User: The target is a DUF4178 domain-containing protein from a Cloacimonadota bacterium, possibly just one domain of it, and the binder is a nanobody.

Target: MLMPLRVGNFWIYGAGFTDDESNLFDGFKIEITGKLEIQYNETEKEVFVFRLSELQGEEWSFLQNVWFNYEDNGLYLYYYNPNTPYEILRVMIHRNPMEIGDEWQSVMNEEASCTENEIEITTNAGMFDCYEITSSNGKGYFCPEVGFVKGLFYIAFWHVINTSLIEYGTTD

Starting nanobody: EVQLVESGGGLVQAGGSLRLFCAASGFTFDDYIDAWLRQAPGKRREWVALIYSNGRTKYADSVKDRFTISRDNAKNTVSLQMNSLKPEDTAIYFCAREFAVFAILWGQGTQVTVSS

Computed backbone of the complex, before any changes:
């Protein structure tokens, strides 16, 4: 399991740069703050609530809550359909289990694939053995029992950022 | 039905000002981020200004101190005051609203043309 889902888990990332290399944030934090039930396809579904915050000066400022959970084949983001706000949609973030050559439709209608495994990634938070996920916008590194560690990440509607992990806390 | 409709675009001389408006309808969400983006001919769409649910704002470096994004929650509108306009500000300007990380509603766009 790449991203460990437990209330209290958190990830802190360094400065995030857009695809035109403008600095968007000095830091970004993801926290799992709770669970809730949603209606997806006429069925109650439990999701984890991820709180997204950005660093402004020395303080964390709230950006947004987003919803994630594992299904049999992968980690999914759940979100409201902007055109019909009572409808909830979902999109796969990564496969689970993950194997080289796996392909899926990801965020922003991107075709994503697993192009490497056990690739060593060094960050300020440590060294990790990761899967490499490739899309047309670039590469992201997801590491077993850690989650997203480095590379291109989609945050907020129009921002593709390049960032890396500087601190995290997960419990088993 | 949820819609965003832009207005206020047009032709203006360099150094002039315009105010764009974006009217939102059919929304029931409490937490969202509103934005203005623009697309010049032959270029990728780029963000211009953001306003977060808590009222904080961000601006692209190219428009900082010249443009101001604001929101009127009672009227469910977002506006962009554009001052000291330059020819390079010529573009189609789009209003956008994000409800979750990837749930994005787009307006149709409004043309802004700045003559030298």
């Amino acid at each position: 399991m790449l991203m460990p889902l437990r209330v209290g888990n958190f990830w802190i990332y360094g400065a995030g740069f857009t695809d035109d290399e403008s600095n968007l944030f000095d830091g970004f934090k993801i926290e799992i703050t709770g669970k809730l039930e949603i209606q997806y396809n006429e069925t109650e579904k439990e999701v984890f609530v991820f709180r997204l915050s950005e660093l402004q000066g020395e303080e964390w400022s709230f950006l947004q809550n987003v919803w994630f959970n594992y299904e049999d084949n992968g980690l999914y983001l759940y979100y409201y359909n902007p055109n019909t706000p009572y409808e909830i949609l979902r999109v796969m973030i990564h496969r689970n289990p993950m194997e080289i050559g796996d392909e899926w439709q990801s965020v922003m209608n991107e075709e994503a694939s697993c192009t490497e495994n056990e690739i060593e990634i060094t960050t300020n938070a440590g060294m990790f053995d990761c899967y490499e996920i490739t899309s047309s916008n670039g590469k992201g590194y997801f590491c077993p029992e850690v989650g997203f560690v480095k590379g291109l990440f989609y945050i907020a509607f129009w921002h593709v950022i390049n960032t890396s992990l500087i601190e995290y806390g997960t419990t088993d | 039905e949820v819609q965003l409709v832009e207005s206020g675009g047009g032709l203006v001389q360099a150094g002039g000002s315009l105010r764009l408006f974006c009217a939102a309808s059919g929304f029931t969400f409490d937490d969202y981020i509103d934005a203005w983006l623009r697309q010049a001919p032959g270029k990728r769409r780029e963000w211009v200004a953001l306003i977060y649910s808590n009222g904080r704002t961000k601006y692209a470096d190219s428009v900082k101190d010249r443009f101001t994004i604001s929101r009127d929650n009672a009227k469910n509108t977002v506006s962009l005051q554009m001052n000291s306009l330059k020819p390079e500000d010529t573009a189609i300007y789009f209003c956008a609203r994000e409800f979750a990380v990837f749930a994005i509603l787009w307006g149709q766009g409004t043309q802004v043309t700045v003559s030298s």

What is the site like?

Model: It spans several strands and their adjoining loops, with a mix of aromatic, aliphatic and polar side chains. Every structure and every effect on binding described here is computed, not measured. Residues are numbered sequentially along each chain, without an antibody numbering scheme.

User: What do the nanobody swaps R56Y in CDR2 and F102D in CDR3 do?

Model: Predicted affinity rises, and this design becomes the parent sequence, the one that further swaps build on. The starting nanobody has no reliable placement on the target. Now Y56 lies against target Q56, while D102 meets target Y79 and V107 and hydrogen-bonds to the backbone of target M108. Aspartate can accept a backbone hydrogen bond where phenylalanine cannot, but either swap could account for the gain.

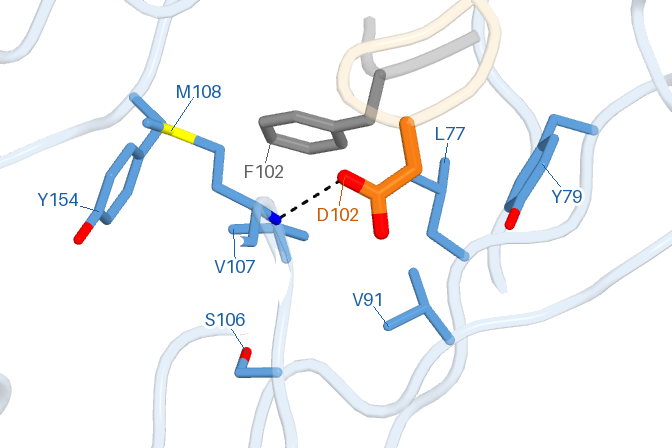
F102D near target Y79, V107 and M108, with the old side chain gray, the new one orange and target residues blue. The close-ups each come from a single predicted structure, whose polar contacts are dashed; a bond that most other predictions lack is treated as absent in the text.

User: What about I104T in CDR3?

Model: It scores level with the parent sequence, so I104 stays. Isoleucine touches target F157 and W158, whereas the smaller threonine reaches only F157. The tryptophan contact seems dispensable here.

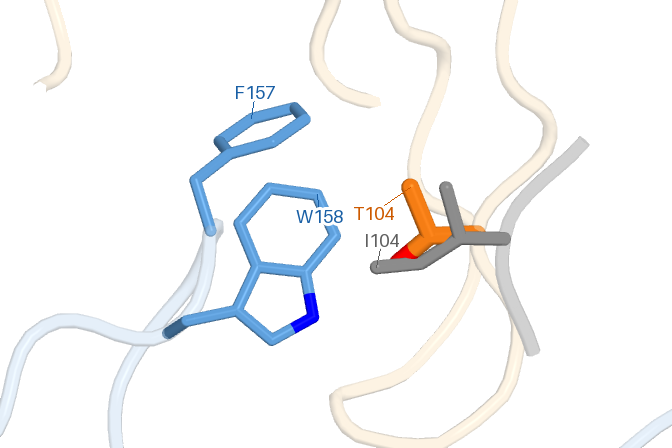
I104T beside target F157 and W158.

User: And I104P?

Model: Predicted affinity falls sharply, and the swap is dropped. Where isoleucine rests on target F157 and W158, the proline design has no dependable pose at all. Since threonine is tolerated, the likely trouble is proline's constraint on the loop backbone.

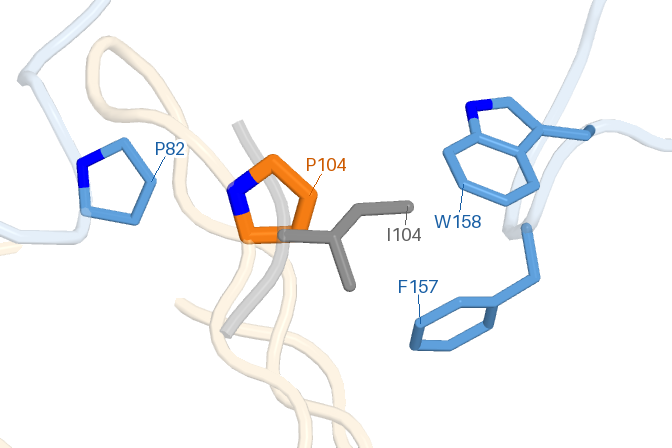
I104P laid onto the parent sequence's pose, with target P82, F157 and W158.

User: How does L50Y in CDR2 fare?

Model: By the model, it is about as likely to bind as the parent sequence, which stands. Tyrosine keeps leucine's contact with target F157 and adds a hydrogen bond to target H159. That bond may only repay the cost of taking the hydroxyl out of water.

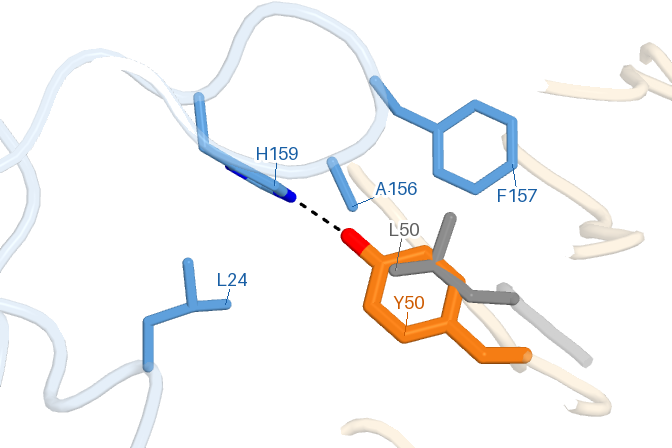
L50Y with target L24, F157 and H159.

User: Suppose D31Q and I33F in CDR1 come with A96T and E98V in CDR3?

Model: Predicted affinity hardly moves, and none is kept. Q31 loses aspartate's contact with target F62 and bonds to the backbone of target N65 instead of its side chain. F33 adds target W158 to the F157 contact. T96 leaves target F157 and just grazes W158, while V98 trades target A156 and F157, including a backbone hydrogen bond, for W158.

Nearby binder residues also shift away from target F157, some toward W158, and binder E46 nears the like charge of target D20. Gains and losses may cancel.

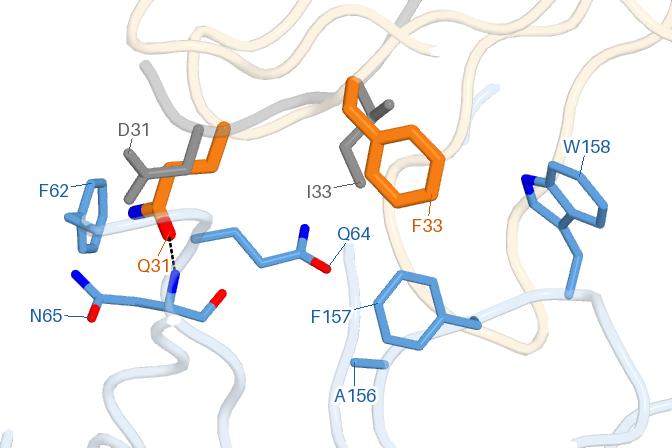
D31Q and I33F with target F62, N65, F157 and W158.

User: What happens with A103E in CDR3?

Model: This design scores far below the parent sequence and is set aside. Alanine sits against target Y79, but with glutamate the nanobody cannot be placed with confidence. A long, charged side chain probably fits poorly so close to that ring.

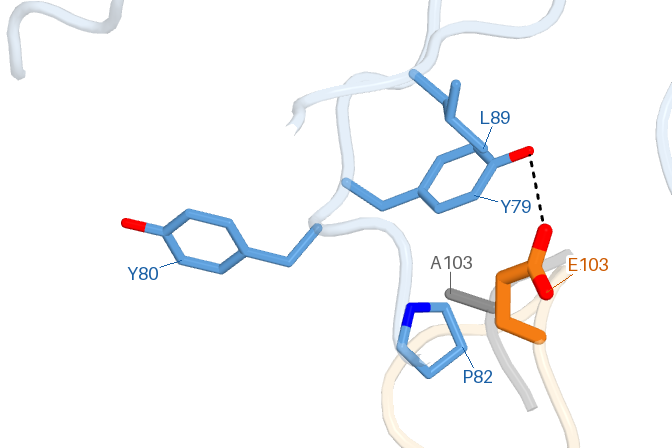
A103E near target Y79, Y80 and P82.

User: What does E98I do alone?

Model: Predicted affinity holds steady, so E98 remains. Glutamate contacts target A156 and F157 and bonds to the F157 backbone; isoleucine leans on target W158 instead. Binder W47 also gains that tryptophan, while binder A35, L37 and A96 lose target F157. The target's aromatic loop appears to accept either arrangement.

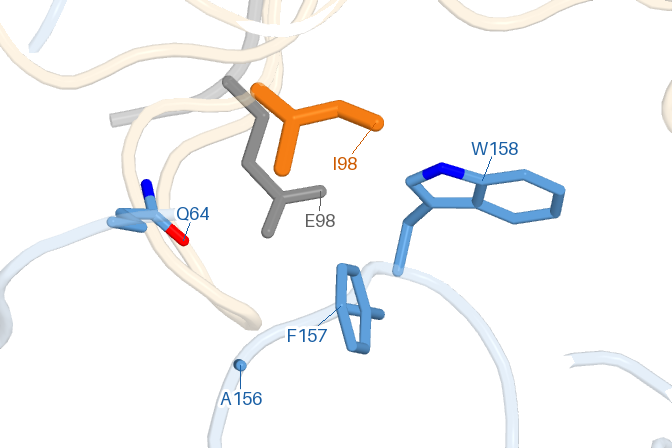
E98I with target A156, F157 and W158.

User: And A35P in CDR1 with Y52D in CDR2?

Model: The pair is much less likely to bind, by the model, and is discarded. In the parent sequence, A35 touches target F157 and Y52 touches target L63; afterward, no trustworthy pose emerges. Proline could distort the backbone, or aspartate could suit the leucine badly, and this design cannot separate the two.

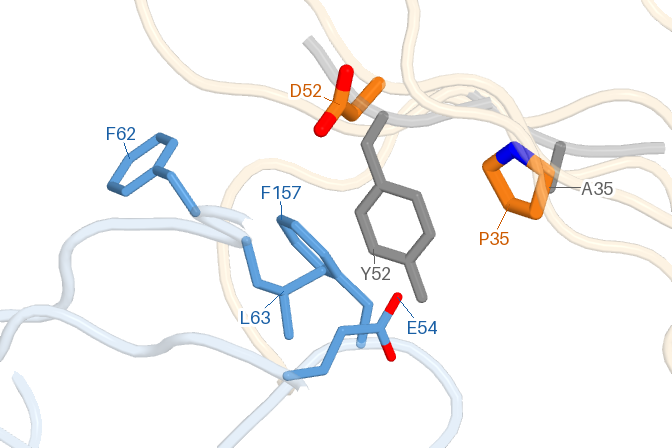
Y52D and A35P with target F62, L63 and F157.

User: How about A103S?

Model: It scores above the parent sequence and takes its place. Serine keeps alanine's contact with target Y79 and adds a hydrogen bond to the backbone of target Y80. It seems small enough to fit while offering a useful hydroxyl. Elsewhere, binder L37 gains target W158, and binder N54 loses its bond to the backbone of target F62.

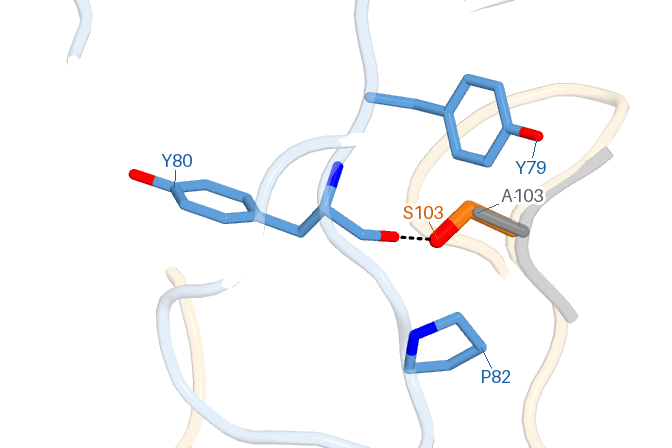
A103S beside target Y79, Y80 and P82.

User: What follows from F29Y in CDR1 plus A96P in CDR3?

Model: Predicted affinity falls steeply, so neither carries forward. F29 lies on target Y80 and A96 on target F157 in the parent sequence, but the new design's placement is uncertain. The added hydroxyl might crowd its surroundings, or proline might disturb the base of CDR3.

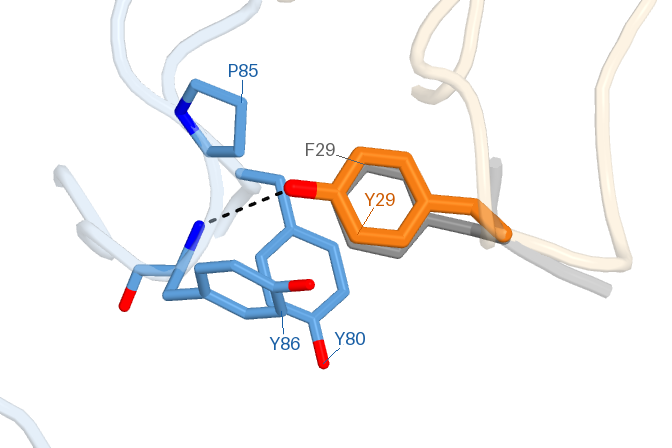
F29Y near target Y80, P85 and Y86.

User: What about L50D and S53P in CDR2, together with E98Q and S103A in CDR3?

Model: This design is more likely to bind, by the model, and becomes the parent sequence. D50 exchanges leucine's contact with target F157 for hydrogen bonds to target W158 and H159, whose ring nitrogens can partner a carboxylate. P53 rests on target F62 and L63, where serine only brushes F62. Q98 keeps the bond to the backbone of target F157, adds bonds to target Q64 and the I155 backbone, and packs against target A156 and W158.

A103 gives up the bond to target Y80 but touches target P82 as well as Y79. Binder I33 and A35 move from target F157 to W158. No single swap can take the credit.

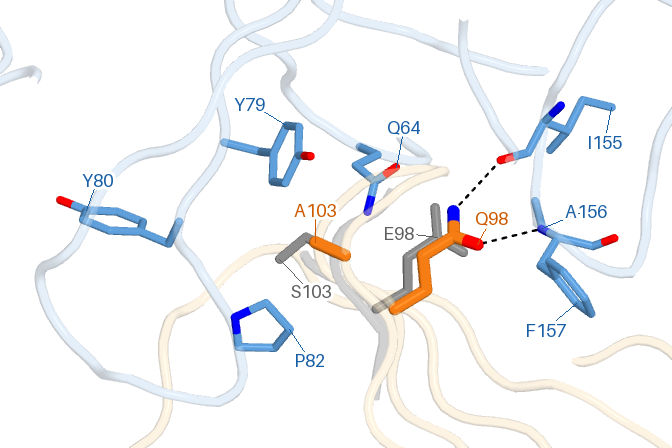
E98Q and S103A with target Q64, Y79, P82, I155 and F157.

User: Does P53I change anything?

Model: It scores about the same as the parent sequence, so proline stays. Isoleucine holds target F62 but loses L63. Other contacts shift both ways: binder I104 gains target W158, for example, while binder Q98 loses its bond to target I155.

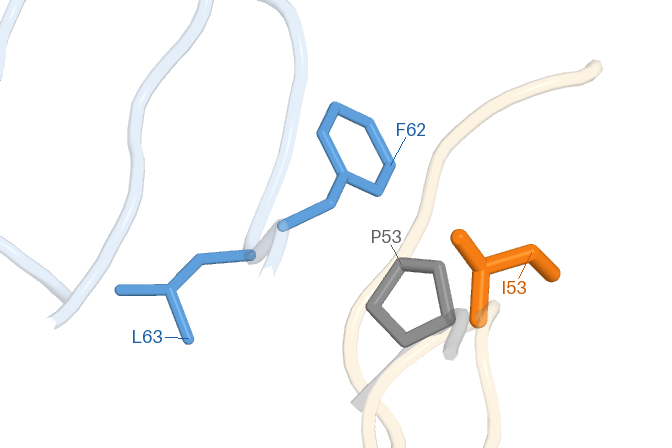
P53I beside target F62 and L63.

User: And A35L in CDR1 with Y56T in CDR2?

Model: Predicted affinity falls, and the parent sequence is retained. Position 35 touches target W158 either way. T56 replaces tyrosine's packing against target E54 and Q56 with a hydrogen bond to Q56, and binder V2 and F27 lose target P85. The cost could come from removing the broad ring or from adding bulk at 35.

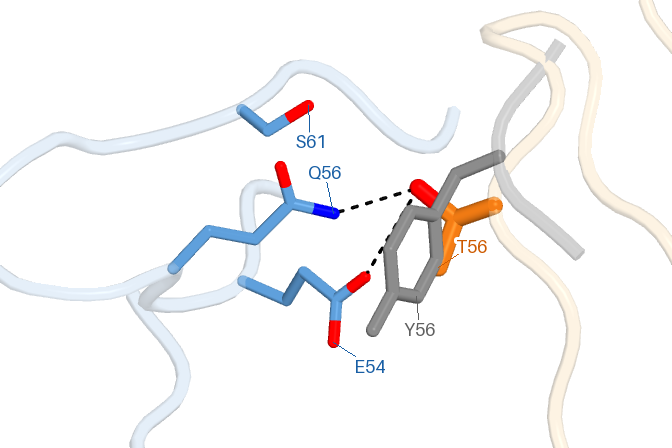
Y56T with target E54, Q56 and S61.

User: What do Y32R in CDR1 and A103S in CDR3 do together?

Model: The design scores above the parent sequence, and both swaps are kept. Position 32 only skims target Q64 with either side chain. S103 loses alanine's contact with target P82 but restores the bond to the target Y80 backbone, and binder D31 gains contacts with target N65. Serine's earlier gain suggests it contributes again, though arginine's share is unknown.

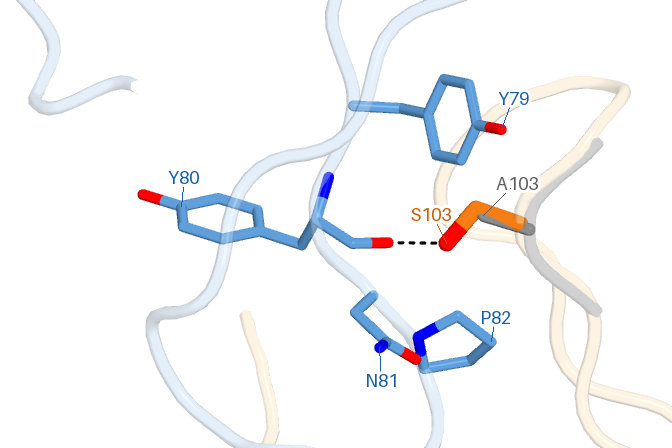
A103S with target Y79, Y80, N81 and P82.

User: How does N54M in CDR2 do?

Model: Predicted affinity rises, and the swap is adopted. Both side chains touch target F62, but flexible, nonpolar methionine plausibly suits the ring better than an amide does. Binder V101 also picks up target A156.

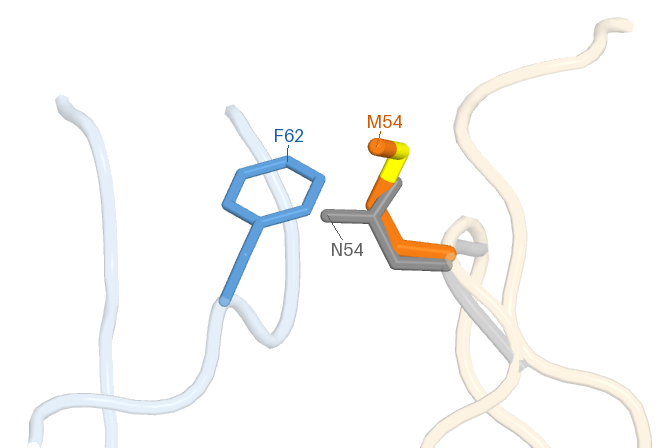
N54M beside target F62.

User: Which design comes out best overall?

Model: This latest one, which is far more likely to bind than the start, by the model, and has a confidently predicted interface. It carries Y32R, L50D, S53P, N54M, R56Y, E98Q, F102D and A103S.

Final nanobody: EVQLVESGGGLVQAGGSLRLFCAASGFTFDDRIDAWLRQAPGKRREWVADIYPMGYTKYADSVKDRFTISRDNAKNTVSLQMNSLKPEDTAIYFCARQFAVDSILWGQGTQVTVSS

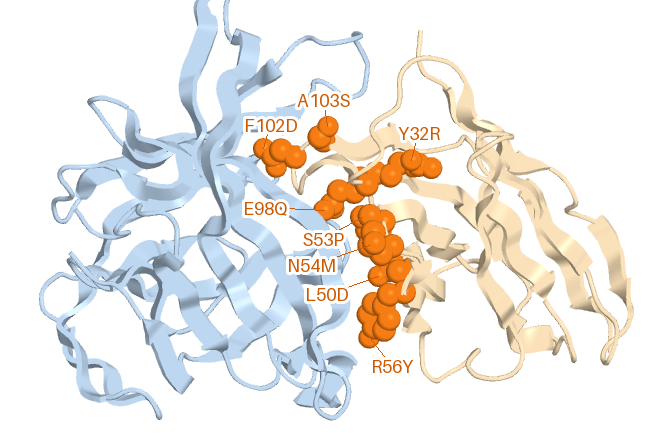
The final complex, with the target pale blue, the binder pale orange and side chains that differ from the start as orange spheres.

User: What does this target want from a binder?

Model: The predictions favor nonpolar cover for the target's aromatic residues, edged with hydrogen bonds. Binder A35, L37, W47, A96, I104 and W106 surround target F157 and W158, while binder F27 and F29 meet target Y80. Binder Y52, P53 and M54 cover target F62 and L63, and binder K58 forms a salt bridge with target E54.

The clearest preferences, from single swaps, are a small hydrogen-bonding serine at binder position 103 and a nonpolar methionine at 54. An aromatic at 56, aspartates at 50 and 102, and glutamine at 98 are favored only as parts of combinations. There is some latitude at 50, 53, 98 and 104, where certain single swaps leave predicted affinity about unchanged.

The predictions argue against glutamate at 103 and proline at 104. They also disfavor A35P with Y52D, F29Y with A96P and, less severely, A35L with Y56T, so the cautious choice is to keep alanine at binder positions 35 and 96 and to preserve the rings of F29, Y52 and Y56.